Client: The target is an interleukin-19-like protein from Bufo: MRTLFGYPGIVVFWIIRILGSNAIGNQCPVSTDIKEFKRSFEKVKDFLYDKDTITDVTLLKAKVLKHIQPFEQCCFLRNLGNFYVINVFPVLELSPVEQQRVLIHLANSVLSFSKELNKCHTDLRCPCGQQSHTIMKQFKEDYFKISATNAPIKAIGELNILFHWIEKNFLP

The starting nanobody, numbered sequentially along its chain, is: QVQLQESGGGLVQPGGSLRLSCAASGDVPRIILDGWYRQSPGKQRELVATIFRPIGIIHVYSVKGRFTISRENAKNAWYLQMNSLKPEDTGVYYCHALDRSFTESWGQGTQVTVSS

Consultant: All structures and binding outcomes here are computed predictions, not measurements.

Client: My colleague expects p.Phe52Trp to bind more poorly than the starting design. Is that true?

Consultant: No, predicted binding is far stronger, making this the current lead. The starting design has no reliable pose. Now Trp52, in CDR2, lies against target Val85, Phe89, Pro90, Ile104, Ala107 and Leu111 and hydrogen-bonds to Asn108. Its larger ring probably fills this hydrophobic patch better, and offers an NH that phenylalanine lacks.

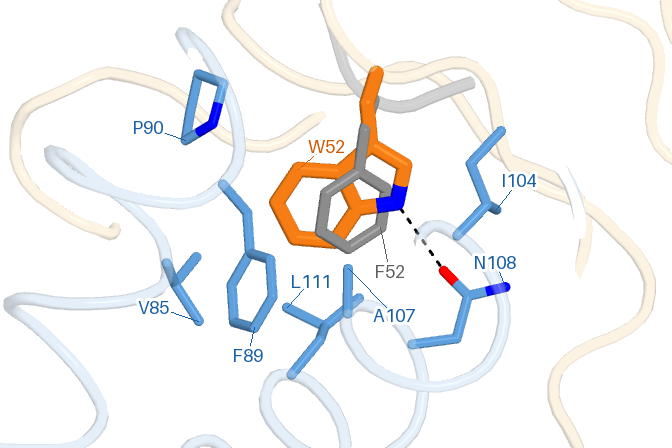
The p.Phe52Trp site, with the old side chain in gray overlaid on the new pose, the new one in orange, and target residues including Phe89, Asn108 and Leu111 in blue. These views use one predicted model apiece and draw its polar contacts as dashes; some don't hold up in repeat predictions, and the text doesn't count them.

Client: Say what p.Arg53Glu/p.Arg100Lys does to the interaction.

Consultant: It is predicted to loosen it greatly. Arg53 in CDR2 only grazes target Pro90, and Arg100 in CDR3 grazes target Ile86, yet replacing both leaves no dependable pose. Such light contacts don't explain the loss.

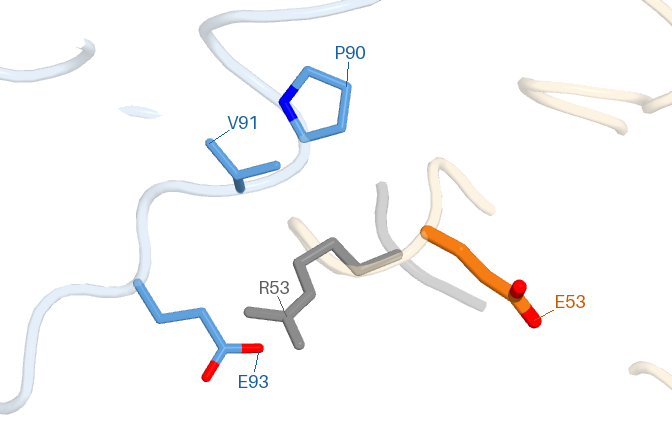
The p.Arg53Glu swap near target Pro90, Val91 and Glu93.

Client: Does p.Arg100Ile/p.Phe102Arg improve recognition of the target?

Consultant: No, predicted recognition worsens sharply, with no convincing pose. In the lead, CDR3's Phe102 nestles among target Asn82, Val85, Ile86, Ser114, Lys115 and Asn118. A positive charge beside that lysine could be unwelcome, though the two swaps cannot be separated.

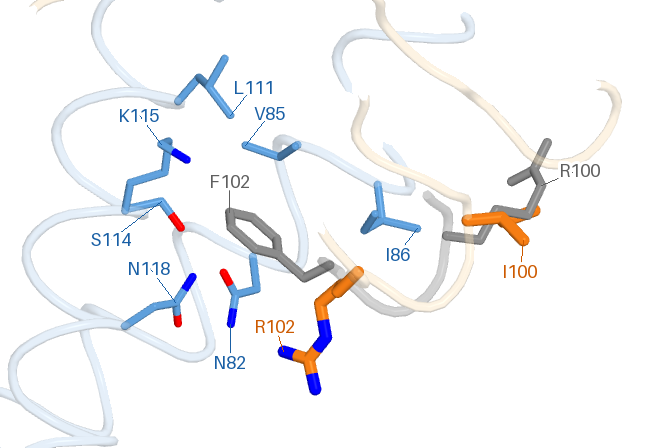
The p.Arg100Ile/p.Phe102Arg swaps, with target Val85, Ile86 and Lys115 among the residues drawn.

Client: Would p.Thr50Ile/p.Arg53Thr bind more poorly than the current lead, as my colleague thinks?

Consultant: Yes, far more poorly in the prediction. Thr50 in CDR2 hydrogen-bonds to target Asn108, whereas isoleucine, lacking a hydroxyl, merely brushes Asn108 and Leu111. Thr53 makes no lasting contact, although binder Ile55 gains one with target Pro90. Either swap could be responsible.

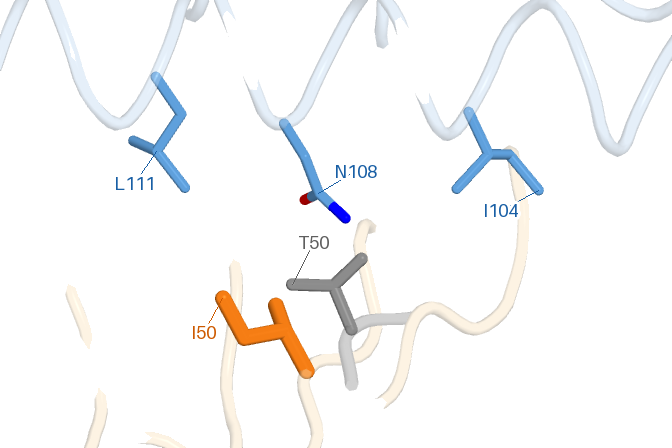
The p.Thr50Ile swap beside target Ile104, Asn108 and Leu111.

Client: What does p.Phe102Ser do to the interaction?

Consultant: It loosens the modelled interaction. Serine keeps only a faint touch on target Ile86, and seems too small to cover the helical surface occupied by the phenyl ring.

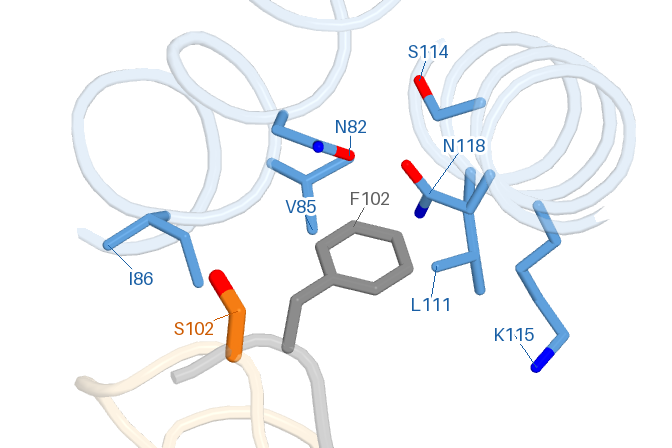
The p.Phe102Ser swap facing target Asn82, Ile86 and Lys115.

Client: Does p.Arg53Glu alone improve recognition?

Consultant: No, computed recognition is much worse. Glu53 has no stable contact and the pose shifts. The binder loses hydrogen bonds from Tyr37 to target Lys115 and from Thr50 to target Asn108, plus Leu47's packing on Asn108. Since Arg53 hardly meets the target, its role may be indirect.

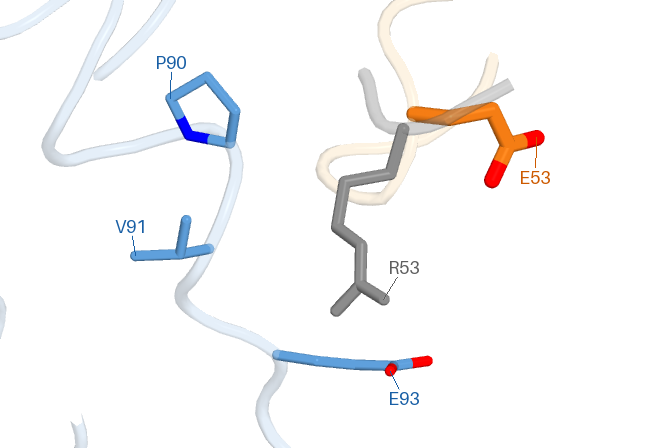
The p.Arg53Glu swap with target Pro90, Val91 and Glu93.

Client: My colleague suspects p.Leu33Ile binds more poorly. What is your opinion?

Consultant: No, it is predicted to bind more strongly and becomes the current lead. Both side chains at this CDR1 position rest on target Leu111. Elsewhere, binder Ile55 gains packing on target Pro90 and Gln100, while binder His59 loses a hydrogen bond to that glutamine. Isoleucine's branching may subtly reseat the loops, but the local contacts give no clear explanation.

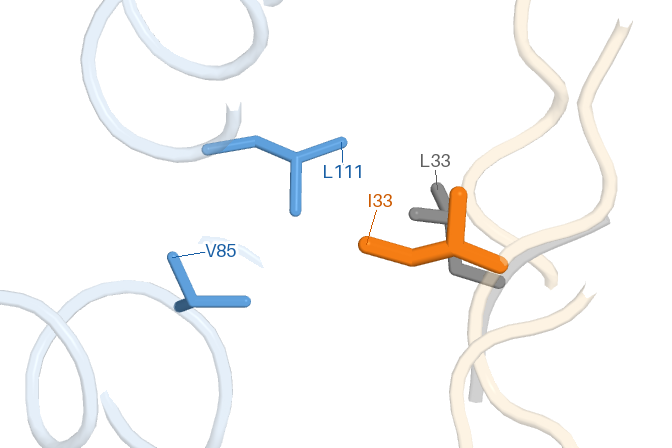
The p.Leu33Ile swap beside target Val85 and Leu111.

Client: Say what p.Pro54Val/p.Ser101Asp does to the interaction.

Consultant: It is expected to loosen it. Val54 in CDR2 keeps proline's contact with target Pro90 and adds Glu93, but Asp101 in CDR3 loses serine's light touch on target Ile86, and the pose moves. A charge near that hydrophobic residue may be costly, though neither swap is isolated.

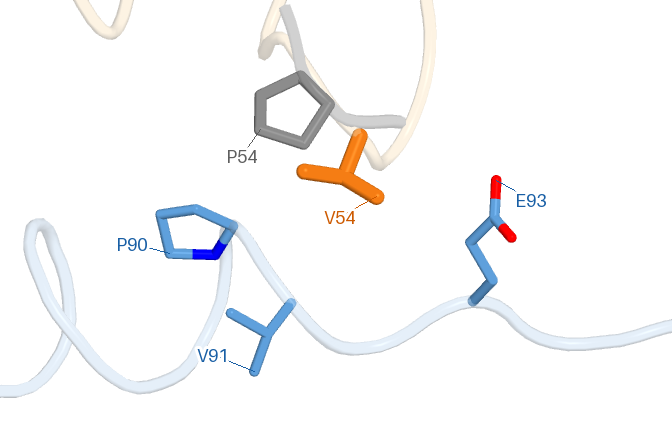
The p.Pro54Val swap near target Pro90, Val91 and Glu93.

Client: Does p.Pro54Val/p.Ile55Leu confer better recognition?

Consultant: Yes, predicted recognition improves, and both swaps join the current lead. Val54 extends from target Pro90 to Leu92 and Glu93. Leu55 trades isoleucine's packing on target Pro90, Gln100 and Ile104 for packing on Val91 and a backbone-to-backbone hydrogen bond with Pro90.

Binder His59 now lies against target Gln100 and Ile104, while Trp52 gains packing on target Asn108 and loses Pro90. Together the swaps appear to fit CDR2 more closely to the target's loop.

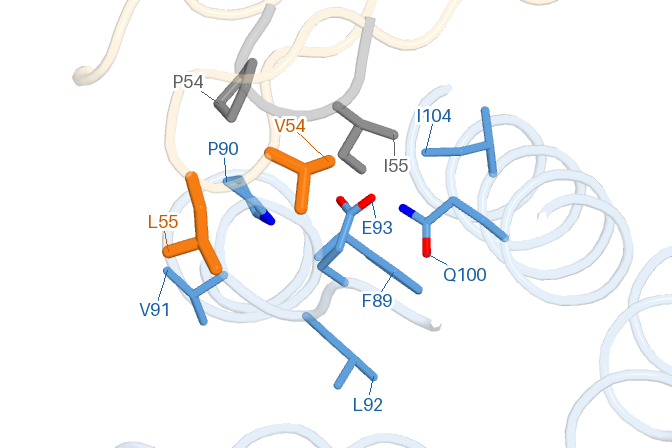
The p.Pro54Val/p.Ile55Leu swaps along target Pro90, Val91, Leu92 and Glu93, with the old binder overlaid on the new pose.

Client: Is my colleague correct that p.Leu55Phe binds more poorly than the current lead?

Consultant: Yes, predicted binding is weaker. Phe55 still meets target Val91, but the backbone hydrogen bond disappears. Trp52 regains target Pro90 while losing Phe89 and Ile104, and binder Ile32 leaves target Ile86. The bulkier ring probably displaces the loop, and new contacts from binder Ile57 to target Val91 and Glu93 don't compensate.

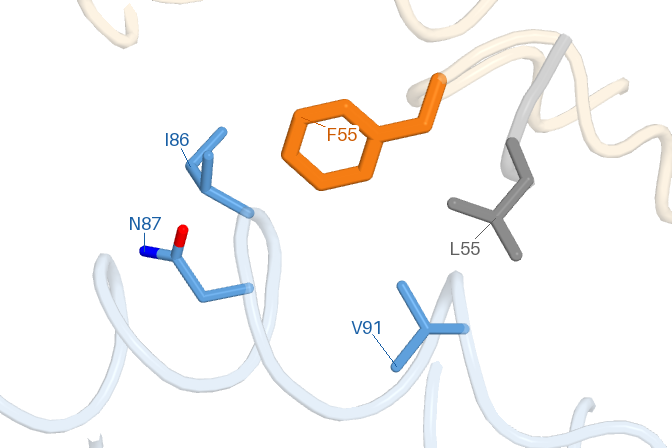
The p.Leu55Phe swap with target Ile86, Asn87 and Val91.

Client: How does p.Ile33Tyr affect the interaction?

Consultant: It loosens it greatly in the prediction. Tyrosine still contacts target Leu111, but Trp52 loses packing on target Phe89 and Asn108, and Val54 exchanges target Leu92 for Val91. I infer that a large ring here crowds the tryptophan.

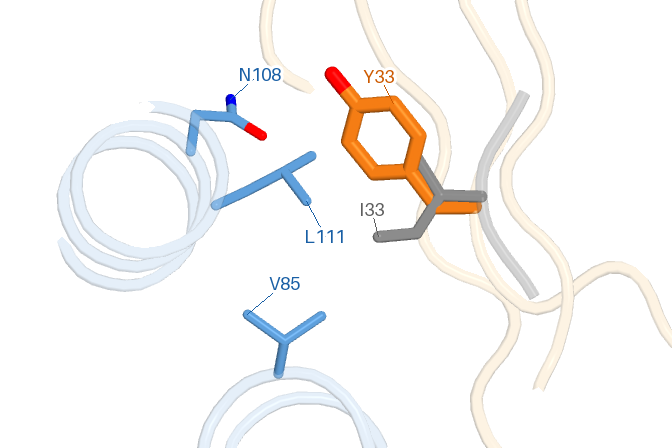
The p.Ile33Tyr swap near target Val85, Asn108 and Leu111.

Client: Does p.Glu104Asp improve recognition?

Consultant: No, modelled recognition falls steeply. Glu104 in CDR3 both packs against target Lys115 and forms a salt bridge with it; aspartate keeps only the bridge. The pose shifts, separating binder Ile32 from target Ile86 and Trp52 from target Ile104, and breaking Tyr37's hydrogen bond to Lys115. The shorter side chain may pull the binder out of position.

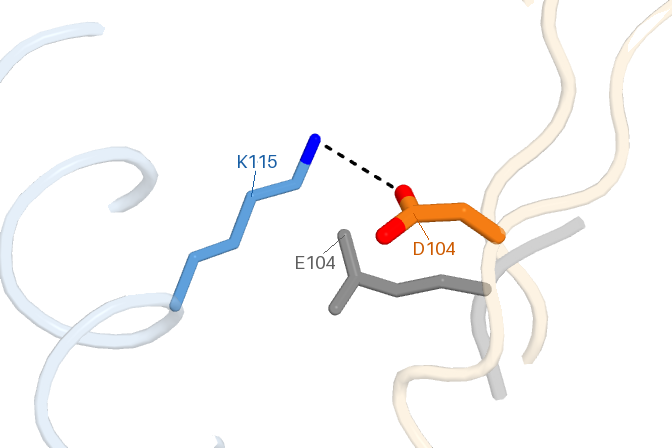
The p.Glu104Asp swap facing target Lys115.

Client: My colleague thinks p.Phe102Leu binds more poorly. Do you agree?

Consultant: Yes, computed binding weakens. Leucine retains target Asn82 and Ile86 but loses Val85, Ser114, Lys115 and Asn118. Target Lys115 also loses Tyr37's hydrogen bond and Glu104's packing, although binder Tyr61 gains contact with target Asn108. Together with the serine result, this suggests the site needs the ring's breadth as well as hydrophobicity.

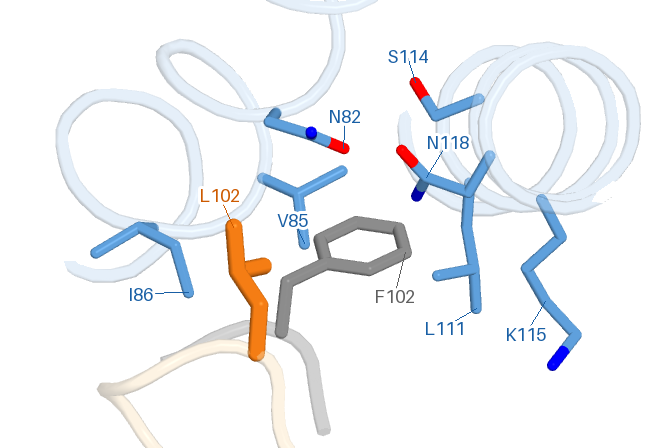
The p.Phe102Leu swap among target Asn82, Ile86, Lys115 and Asn118.

Client: Say what p.Arg53Lys does to the interaction.

Consultant: It is predicted to loosen it severely. Lysine makes no persistent contact. Trp52 picks up target Pro90, but Val54 loses target Leu92 and Leu55 loses its backbone hydrogen bond. Positive charge alone seems insufficient: arginine may support CDR2's shape in a way the replacements cannot, though the target contacts don't establish this.

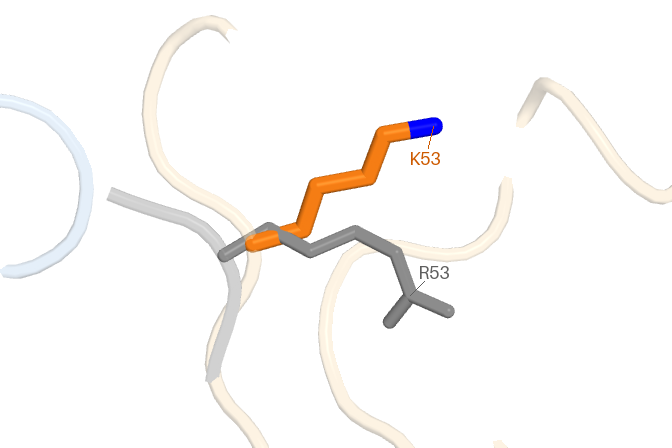
The p.Arg53Lys swap, with no target residue close enough to draw.

Client: Does p.Val54Glu/p.His96Arg give better recognition?

Consultant: No, predicted recognition is far worse, and the binder docks differently. Glu54 abandons valine's place on target Pro90, Leu92 and Glu93 for a salt bridge with Lys115. In CDR3, His96 only skims that lysine, whereas Arg96 hydrogen-bonds to target Ile86's backbone. Repulsion from target Glu93 might drive Glu54 away, but either swap could contribute.

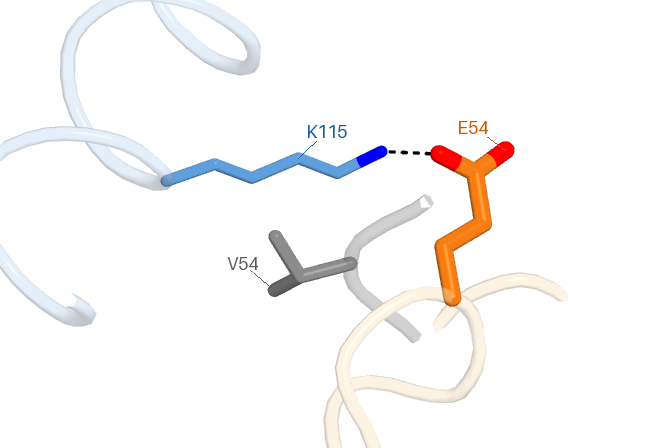
The p.Val54Glu swap beside target Lys115, with the old binder overlaid on the new pose.

Client: Is it true, as my colleague believes, that p.His59Asn binds more poorly?

Consultant: Yes, much more poorly by prediction. His59 in CDR2 hydrogen-bonds to target Glu93 and packs against Gln100 and Ile104. Asparagine keeps Ile104 but bonds to Gln100 instead. Trp52 loses target Ile104 and Val54 loses target Leu92 and Glu93, despite binder Tyr61 gaining target Asn108. The histidine's bond may help hold the target's loop against CDR2.

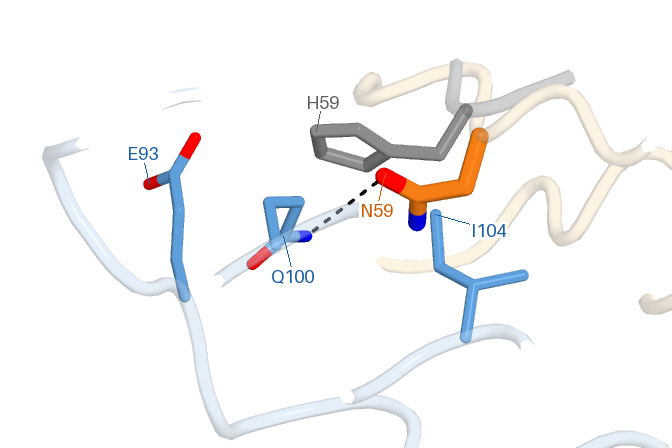
The p.His59Asn swap near target Glu93, Gln100 and Ile104.

Client: Which design is best overall?

Consultant: The one carrying p.Leu33Ile/p.Phe52Trp/p.Pro54Val/p.Ile55Leu, which has a confidently modelled interface and far stronger predicted binding than the start.

Its sequence is: QVQLQESGGGLVQPGGSLRLSCAASGDVPRIIIDGWYRQSPGKQRELVATIWRVLGIIHVYSVKGRFTISRENAKNAWYLQMNSLKPEDTGVYYCHALDRSFTESWGQGTQVTVSS

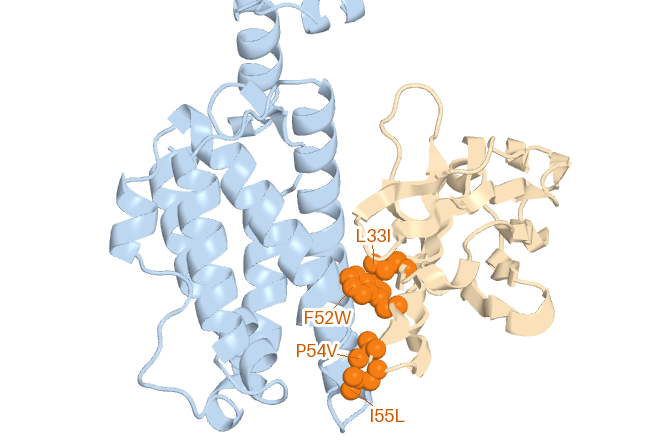
The final complex, with the target pale blue, the binder pale orange and side chains that differ from the start as orange spheres.

Client: What does this target want from a binder?

Consultant: The predictions favor two aromatic anchors: Trp52 on the hydrophobic patch around target Phe89 and Leu111, and Phe102 between target Ile86 and Lys115. They favor compact aliphatic side chains nearby, with Ile33 on target Leu111 and the Val54 and Leu55 pair along the target loop from Pro90 to Glu93.

Polar partners complete the modelled interface: Thr50 and Trp52 bond to target Asn108, His59 to target Glu93, and Tyr37 and the long acidic Glu104 to target Lys115. Framework Gln44 and Tyr61 bond to target Ser31 and His105, respectively, though neither is varied here.

The predictions argue against aromatic bulk at binder positions 33 and 55, smaller side chains at 59, 102 and 104, and replacing Arg53, despite its scant contact. New charges at 54, 96, 101 and 102 also fare poorly, but appear only in paired swaps, so that warning is less certain.